# Mutations in a minibinder designed against a Clostridium DUF1540 domain-containing protein

The target is a DUF1540 domain-containing protein from Clostridium.

Target sequence: MSDLMCSAVNCVYNISGLCSARSIHIGIKGISSKNEDTLCENFLHRNLKNTFTSIINTNIIGEVKQVVDRDNINMSPQIICDAKECIYNSSNMCSAKHVQIYGLKCEDGKCTKCEVFARR

Starting binder sequence: NHEERALRMMKSLLRFYLNVAIYYTKQAIKKQKNGKKKRKLKSDLREIKALKRRLEAGPFSEREHDEMHQRLIQIAKDVLALA

Here is the predicted structure of the unmutated complex.
């Protein structure tokens, strides 16, 4: 299970740099193999509609575990990834032990990127 | 005590999502022009409110919380499909 951290503080799933989604999908924006070409397809900017939408993919149990045990990462999503050229991609699942998503000041998911992408 | 904090947090988080669901579903009902879909949304709203009454009647277990959360997920999917 990967430990995911994310700087996209404008995302409804972002709780203190951790992700409360049950599952996220890392897509690619084009054919390029650079990490700049990845994006989080589950990014939802904070508003009422998106808070309601997020109910379907929110890991409430993970949120509770994280609040009661702050010494460890207990809340992290399953990571599905389309970047097949990444050494961590195993059958469209991320096998990296630690994943960092950059998204500071992002207002949509296209601004996000996976910072641990490593081409074969 | 650790278990008690976890259950209190579960209740608080589920209450938050139930309140959001009630408000959003009410807005979806107001906007809906199709009579059949509107009646279904009203039925969904009644179910969400019933879940909230069940939550506030507590106490309850982690299993009961999971059951209520899963039911809320199914209702939310229905509301989103109709909205």
């Amino acid at each position: 299970m990967s430990d995911l951290m994310c700087s996209a503080v404008n995302c409804v799933y972002n709780i203190s740099g951790l992700c409360s989604a049950r599952s996220i999908h890392i897509g690619i924006k084009g054919i390029s193999s650079k990490n700049e070409d990845t994006l989080c397809e589950n990014f939802l900017h904070r508003n009422l509609k998106n808070t309601f939408t997020s109910i379907i993919n929110t890991n409430i149990i993970g949120e509770v575990k994280q609040v009661v045990d702050r010494d460890n990462i207990n809340m992290s999503p399953q990571i599905i990834c389309d970047a097949k050229e990444c050494i961590y991609n195993s059958s469209n699942m991320c096998s990296a032990k630690h994943v960092q998503i950059y998204g500071l000041k992002c207002e949509d998911g296209k601004c996000t990127k996976c910072e641990v992408f490593a081409r074969r | 005590n650790h278990e008690e904090r976890a259950l209190r947090m579960m209740k608080s988080l589920l209450r938050f999502y139930l309140n959001v669901a009630i408000y959003y579903t009410k807005q979806a009902i107001k906007k809906q022009k199709n009579g059949k879909k509107k009646r279904k949304l009203k039925s969904d709203l009644r179910e969400i409110k019933a879940l909230k009454r069940r939550l506030e009647a507590g106490p309850f277990s982690e299993r009961e919380h999971d059951e209520m959360h899963q039911r809320l997920i199914q209702i939310a999917k229905d509301v989103l499909a109709l909205a």

All structures and binding effects described here come from computation, not from measurement.

(1) L72R, in the binder's third helix, is predicted to strongly disfavor binding to the target. In the starting design, Leu72 rests against target Ile55, whereas with arginine the complex can no longer be modelled with confidence. A long, charged side chain probably cannot substitute for leucine against this hydrophobic surface. The starting design remains the running best.

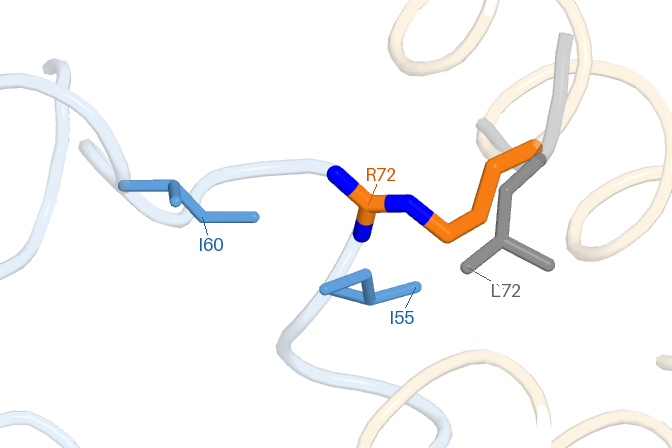
L72R near target Ile55 and Ile60, with the old side chain in gray, the new one in orange and target residues in blue. The close-ups each come from a single predicted structure, whose polar contacts are dashed; a bond that most other predictions lack is treated as absent in the text.

(2) For Y24W, in the first helix, the prediction is that binding is down. Tyr24 lies against target Lys49 and Phe52. Tryptophan keeps these contacts and adds a hydrogen bond to the backbone of target Leu48, but binder His65 loses target Ile60 and binder Leu80 loses target Thr53. The larger ring may shift the binder enough to outweigh the new bond. Tyr24 is retained.

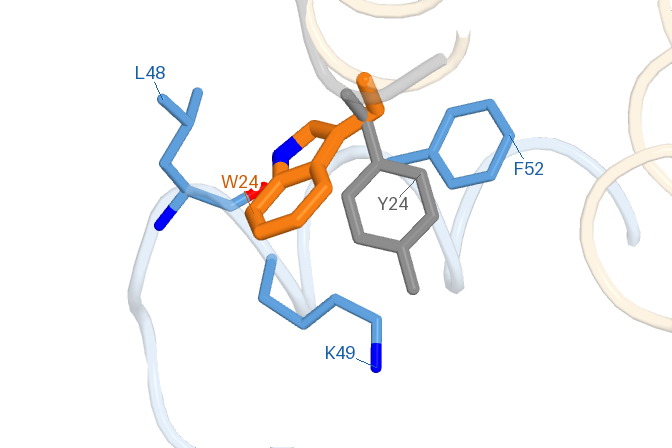
Y24W with target Leu48, Lys49 and Phe52.

(3) For the H2S variant, we would expect binding on par with that of the running best. His2, near the binder's N terminus, touches target Val68, while the smaller serine has no lasting contact with the target. Binder His65 also parts from target Ile60. Neither contact appears to contribute much, and the mutation is not carried forward.

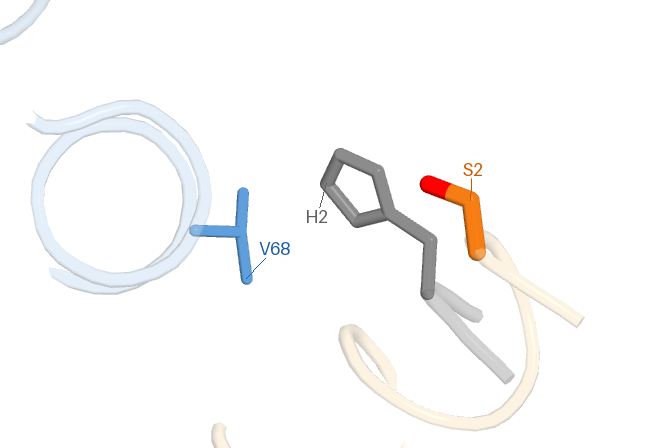
H2S with target Val68.

(4) With Y23I, the modelled interaction is reinforced. Both tyrosine and isoleucine at this first-helix position contact target Leu48, and binder His65 loses its contact with target Ile60. A wholly nonpolar side chain may suit the leucine better than one bearing a hydroxyl, although the contacts alone do not explain the gain. This variant becomes the running best.

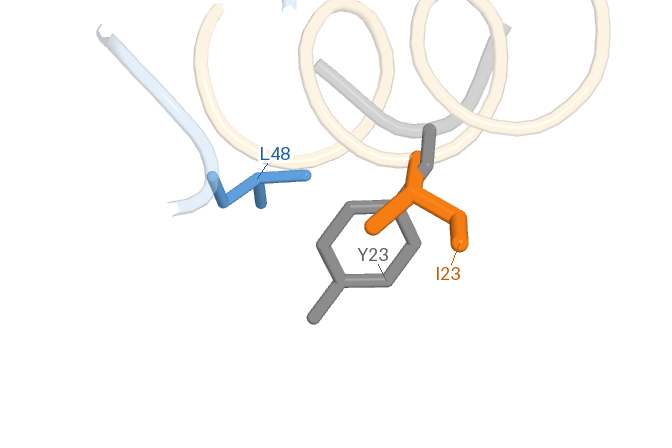
Y23I with target Leu48.

(5) M10F, also in the first helix, is predicted to favor binding. Met10 contacts only target Val64, whereas Phe10 extends across Ile60, Ile61 and Val64. In addition, binder Leu13 now reaches target Val64, and binder His2 regains a steady contact with target Val68. The broad, rigid ring probably covers this patch of branched hydrophobic residues more fully than the flexible methionine does. Y23I+M10F becomes the running best.

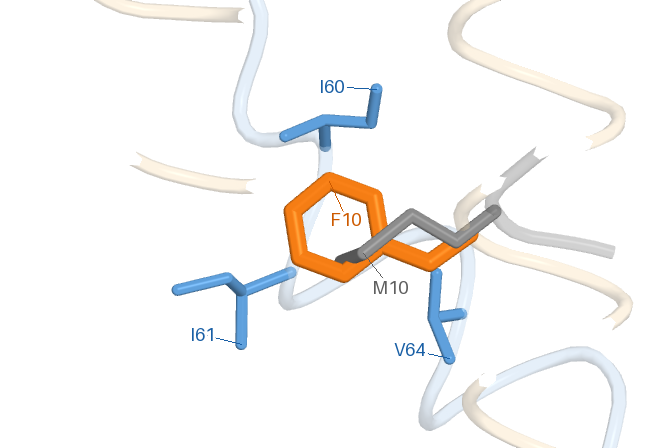
M10F with target Ile60, Ile61 and Val64.

(6) For A6M, computed binding is essentially flat. Binder Ala6 only grazes target Val64 and Val68, and the longer methionine settles against both. The added hydrophobic contact brings no clear benefit, perhaps because it lies toward the edge of the interface. Ala6 is retained.

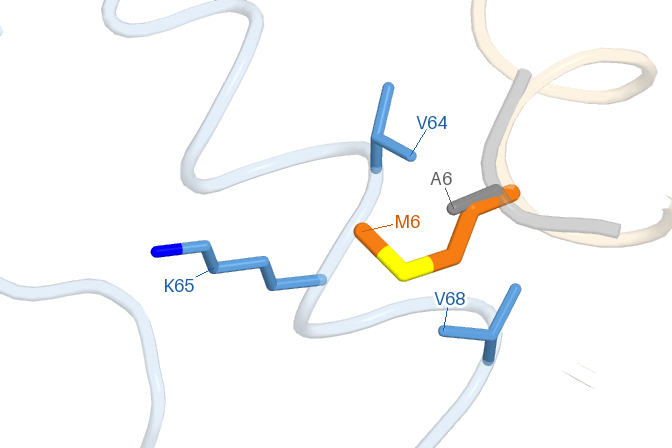
A6M with target Val64, Lys65 and Val68.

(7) The K37H variant is expected to bind about as well as the running best. Position 37 is in the binder's second helix, and neither lysine nor histidine there makes a stable contact with the target. Removing a positive charge away from the interface seems to matter little, and Lys37 is kept.

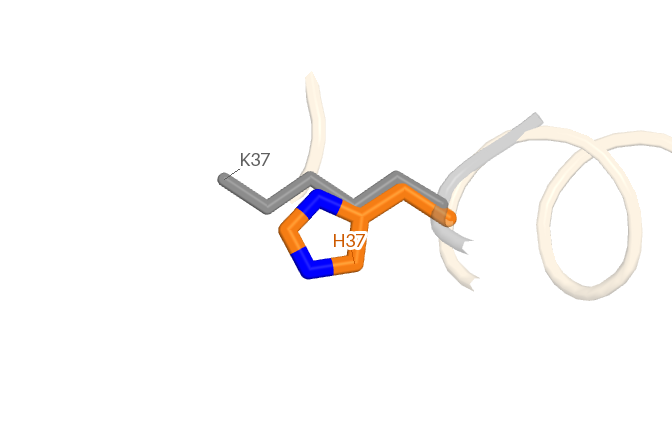
K37H, with no target residue near enough to be shown.

(8) K77I leaves the predicted interaction undisturbed. Lys77, in the third helix, lies against target Ile56, and isoleucine does the same. The hydrocarbon portion of lysine may already supply the nonpolar contact that this site can use, leaving little to gain from a fully hydrophobic residue. The running best is unchanged.

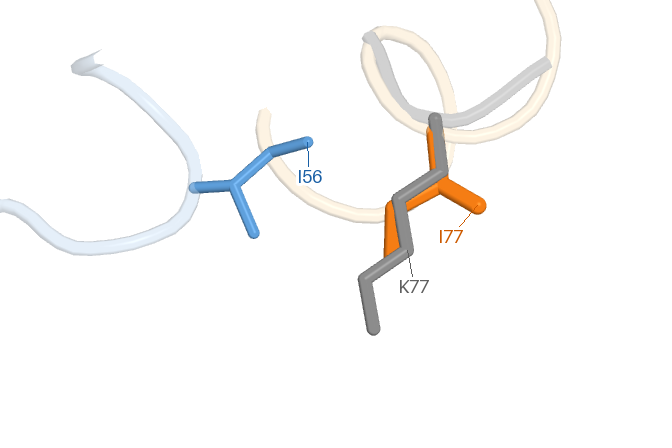
K77I with target Ile56.

(9) A81K, near the end of the third helix, has a neutral influence on predicted binding. Ala81 does not engage the target in any sustained way, and neither does the longer, charged lysine. Although it adjoins the interface residue Leu80, this position probably faces away from the target. The mutation is not adopted.

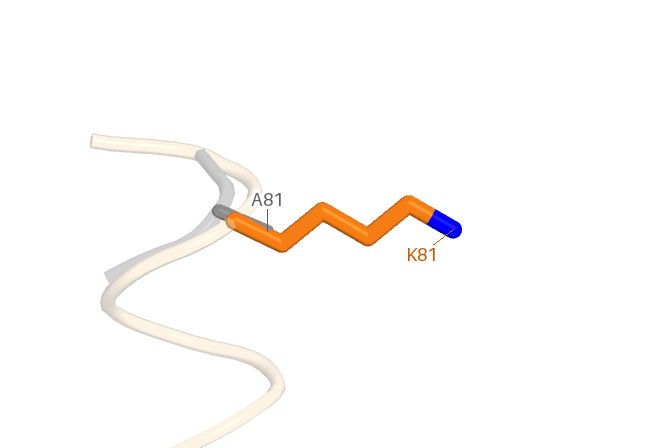
A81K, with no target residue within drawing range.

(10) For I23V, the model indicates that binding is about level. Valine is one carbon shorter than isoleucine but still reaches target Leu48, so a small nonpolar side chain appears sufficient here. The contact between binder His2 and target Val68 lapses without evident cost. Ile23 stays in the running best.

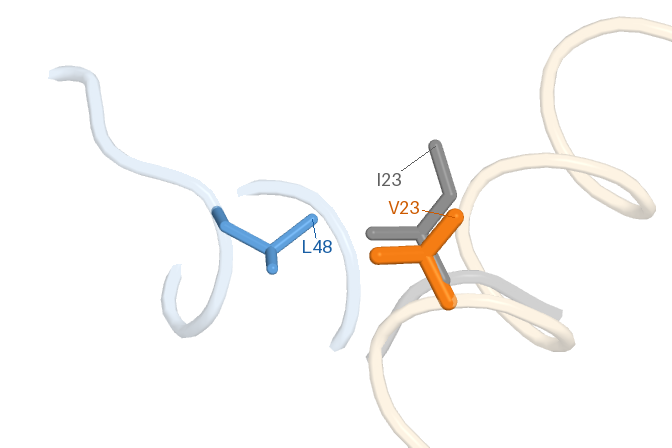
I23V with target Leu48.

(11) For the L80F variant, we would expect weaker binding than for the running best. Leu80, in the third helix, fits against target Phe52, Thr53 and Ile56. Phenylalanine only brushes Phe52 and Thr53 and loses Ile56, while binder His2 and Tyr24 lose target Val68 and Leu48, respectively. The flat ring seems unable to occupy the space that the branched leucine fills, so a larger hydrophobic residue yields less contact. Leu80 is retained.

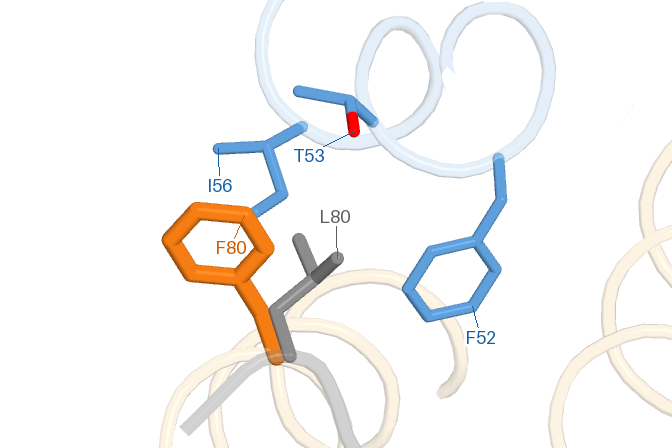
L80F with target Phe52, Thr53 and Ile56.

(12) With I23F, the computed interaction is largely unaffected. Phenylalanine maintains the contact with target Leu48, and binder His2 again loses target Val68. Valine, isoleucine and phenylalanine thus perform similarly despite their different sizes. This suggests that tyrosine was less suitable because of its hydroxyl rather than its ring, although it was compared before M10F was introduced. Ile23 is kept.

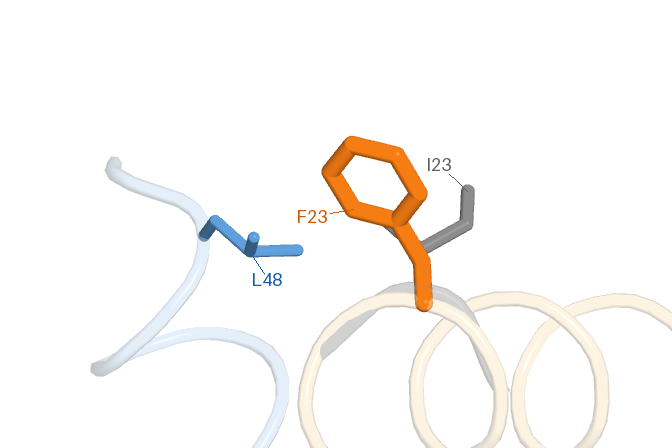
I23F with target Leu48.

(13) L13R, in the first helix, is predicted to be neutral for binding. Leu13 contacts target Ile60, Glu63 and Val64. Arginine keeps Ile60, gives up Val64 and forms a salt bridge with Glu63, while binder His2 loses target Val68. The charge pair may compensate for the lost hydrophobic contact, which would explain why arginine is tolerated here but not at position 72. Leu13 is retained.

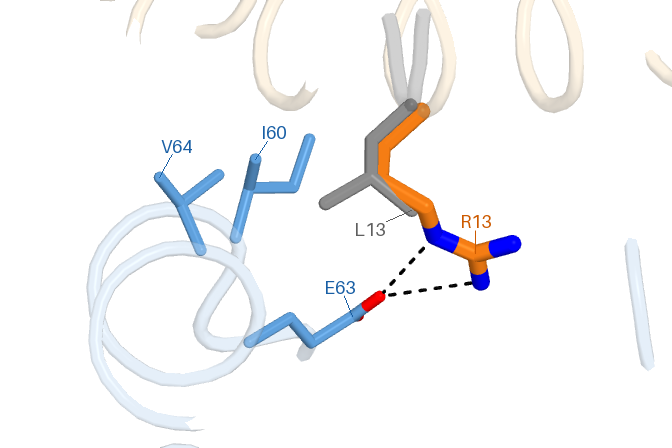
L13R with target Ile60, Glu63 and Val64.

(14) For A21I, predicted binding is sharply down. Ala21, in the first helix, sits against target Phe52. Isoleucine touches both Phe52 and Ile55, but binder Leu72 loses its own contact with Ile55, and binder Tyr24 and His2 lose target Leu48 and Val68, respectively. The bulkier side chain probably crowds a closely fitted part of the interface and displaces its neighbors. Ala21 is kept.

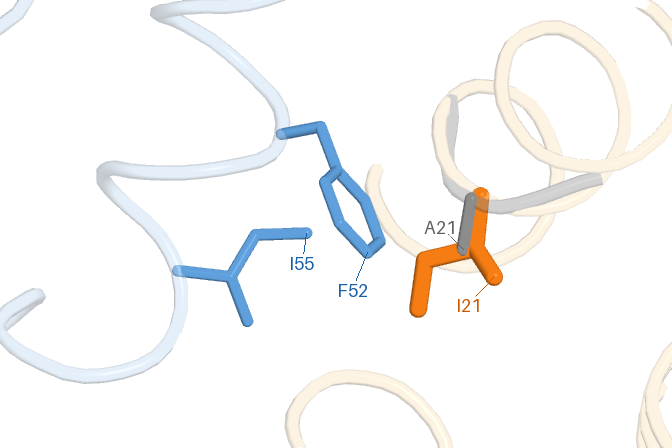
A21I with target Phe52 and Ile55.

(15) Binding of the A6G variant is expected to roughly match that of the running best. Like alanine, glycine makes only glancing contact with target Val64 and Val68, and binder His2 no longer holds Val68. The methyl group at position 6 appears to add little, and the tendency of glycine to loosen helices has no evident cost. The mutation is not carried forward.

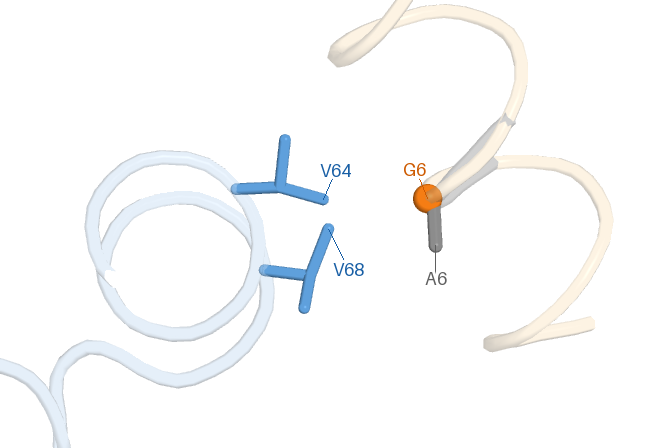
A6G with target Val64 and Val68.

(16) After Y17Q, the modelled interaction remains about as strong. Tyr17, in the first helix, lies against target Ile55, Thr58 and Ile60 and hydrogen-bonds to Glu63. Glutamine retains only Ile55, and binder Tyr24 also loses target Leu48. The contacts do not explain why these losses cost so little. Tyr17 remains in the running best.

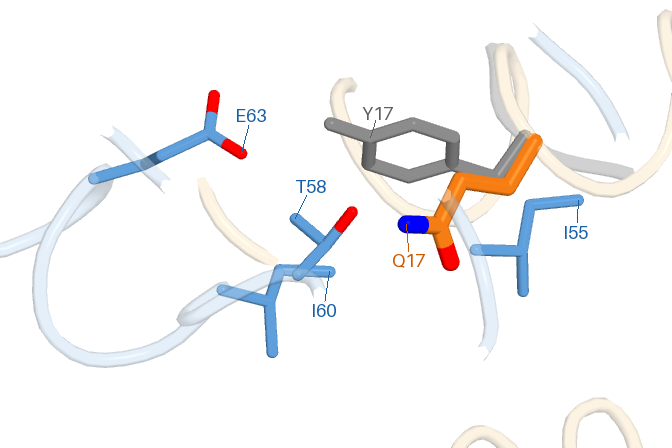
Y17Q with target Ile55, Thr58, Ile60 and Glu63.

(17) H2S, now made in the Y23I+M10F background, has a neutral influence on computed binding. Serine again forfeits the contact of His2 with target Val68, and this time binder Tyr24 loses target Leu48. The agreement between the two backgrounds suggests that the His2 contact is dispensable. The running best is unchanged.

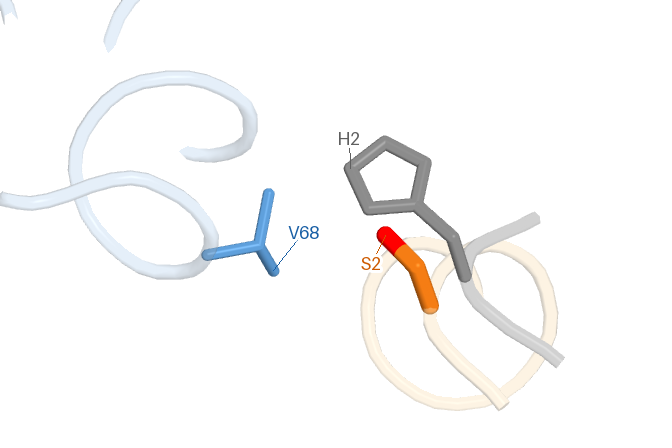
H2S with target Val68.

(18) For A6W, the prediction is that binding is flat. Tryptophan makes full contact with target Val64 and Val68, which alanine only skims. Glycine, alanine, methionine and tryptophan all give similar outcomes, so position 6 appears to have room for a large side chain without rewarding one. Ala6 is retained.

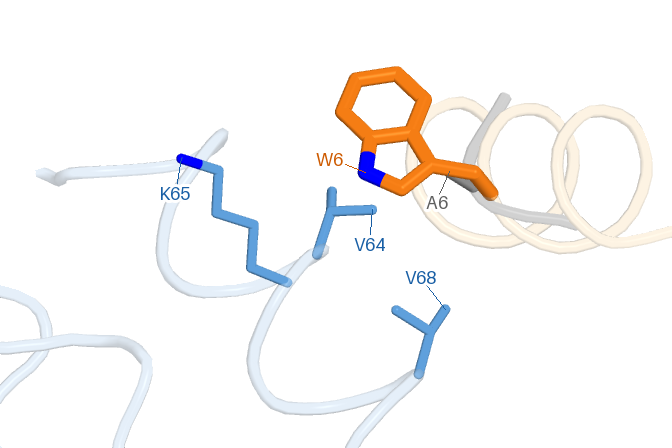
A6W with target Val64, Lys65 and Val68.

The best design overall is Y23I+M10F. It is predicted to bind better than the starting design, and its interface is modelled with confidence.

Final binder sequence: NHEERALRMFKSLLRFYLNVAIIYTKQAIKKQKNGKKKRKLKSDLREIKALKRRLEAGPFSEREHDEMHQRLIQIAKDVLALA

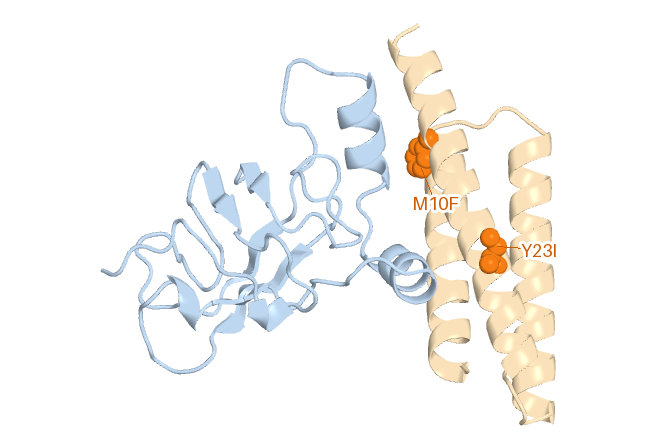
The whole final complex, with the target in pale blue, the binder in pale orange and the side chains changed by Y23I+M10F as orange spheres.

The predictions favor a binder that fits closely against the target's largely hydrophobic, helical stretch from Leu48 to Val68, here using its first and third helices. The most sensitive region surrounds target Phe52, Ile55 and Ile56. There the models prefer a small residue at binder position 21, leucine at positions 72 and 80, and tyrosine over tryptophan at position 24. Binder Val20, Ile73, Ala76 and Val79 also line this region but were not varied.

On either side, the predictions favor phenylalanine at binder position 10, spanning target Ile60, Ile61 and Val64, and a nonpolar residue at position 23, where valine, isoleucine or phenylalanine can meet target Leu48. Binder position 13 accepts leucine or an arginine paired with target Glu63, position 17 accepts tyrosine or glutamine, and position 77 accepts lysine or isoleucine. The mutations tried at positions 2, 6, 37 and 81 have little computed effect.

The changes to avoid, according to these predictions, are arginine at position 72 against target Ile55 and added bulk at positions 21, 24 and 80 around target Phe52. In that region, preserving the existing fit appears to matter more than gaining a new contact or hydrogen bond.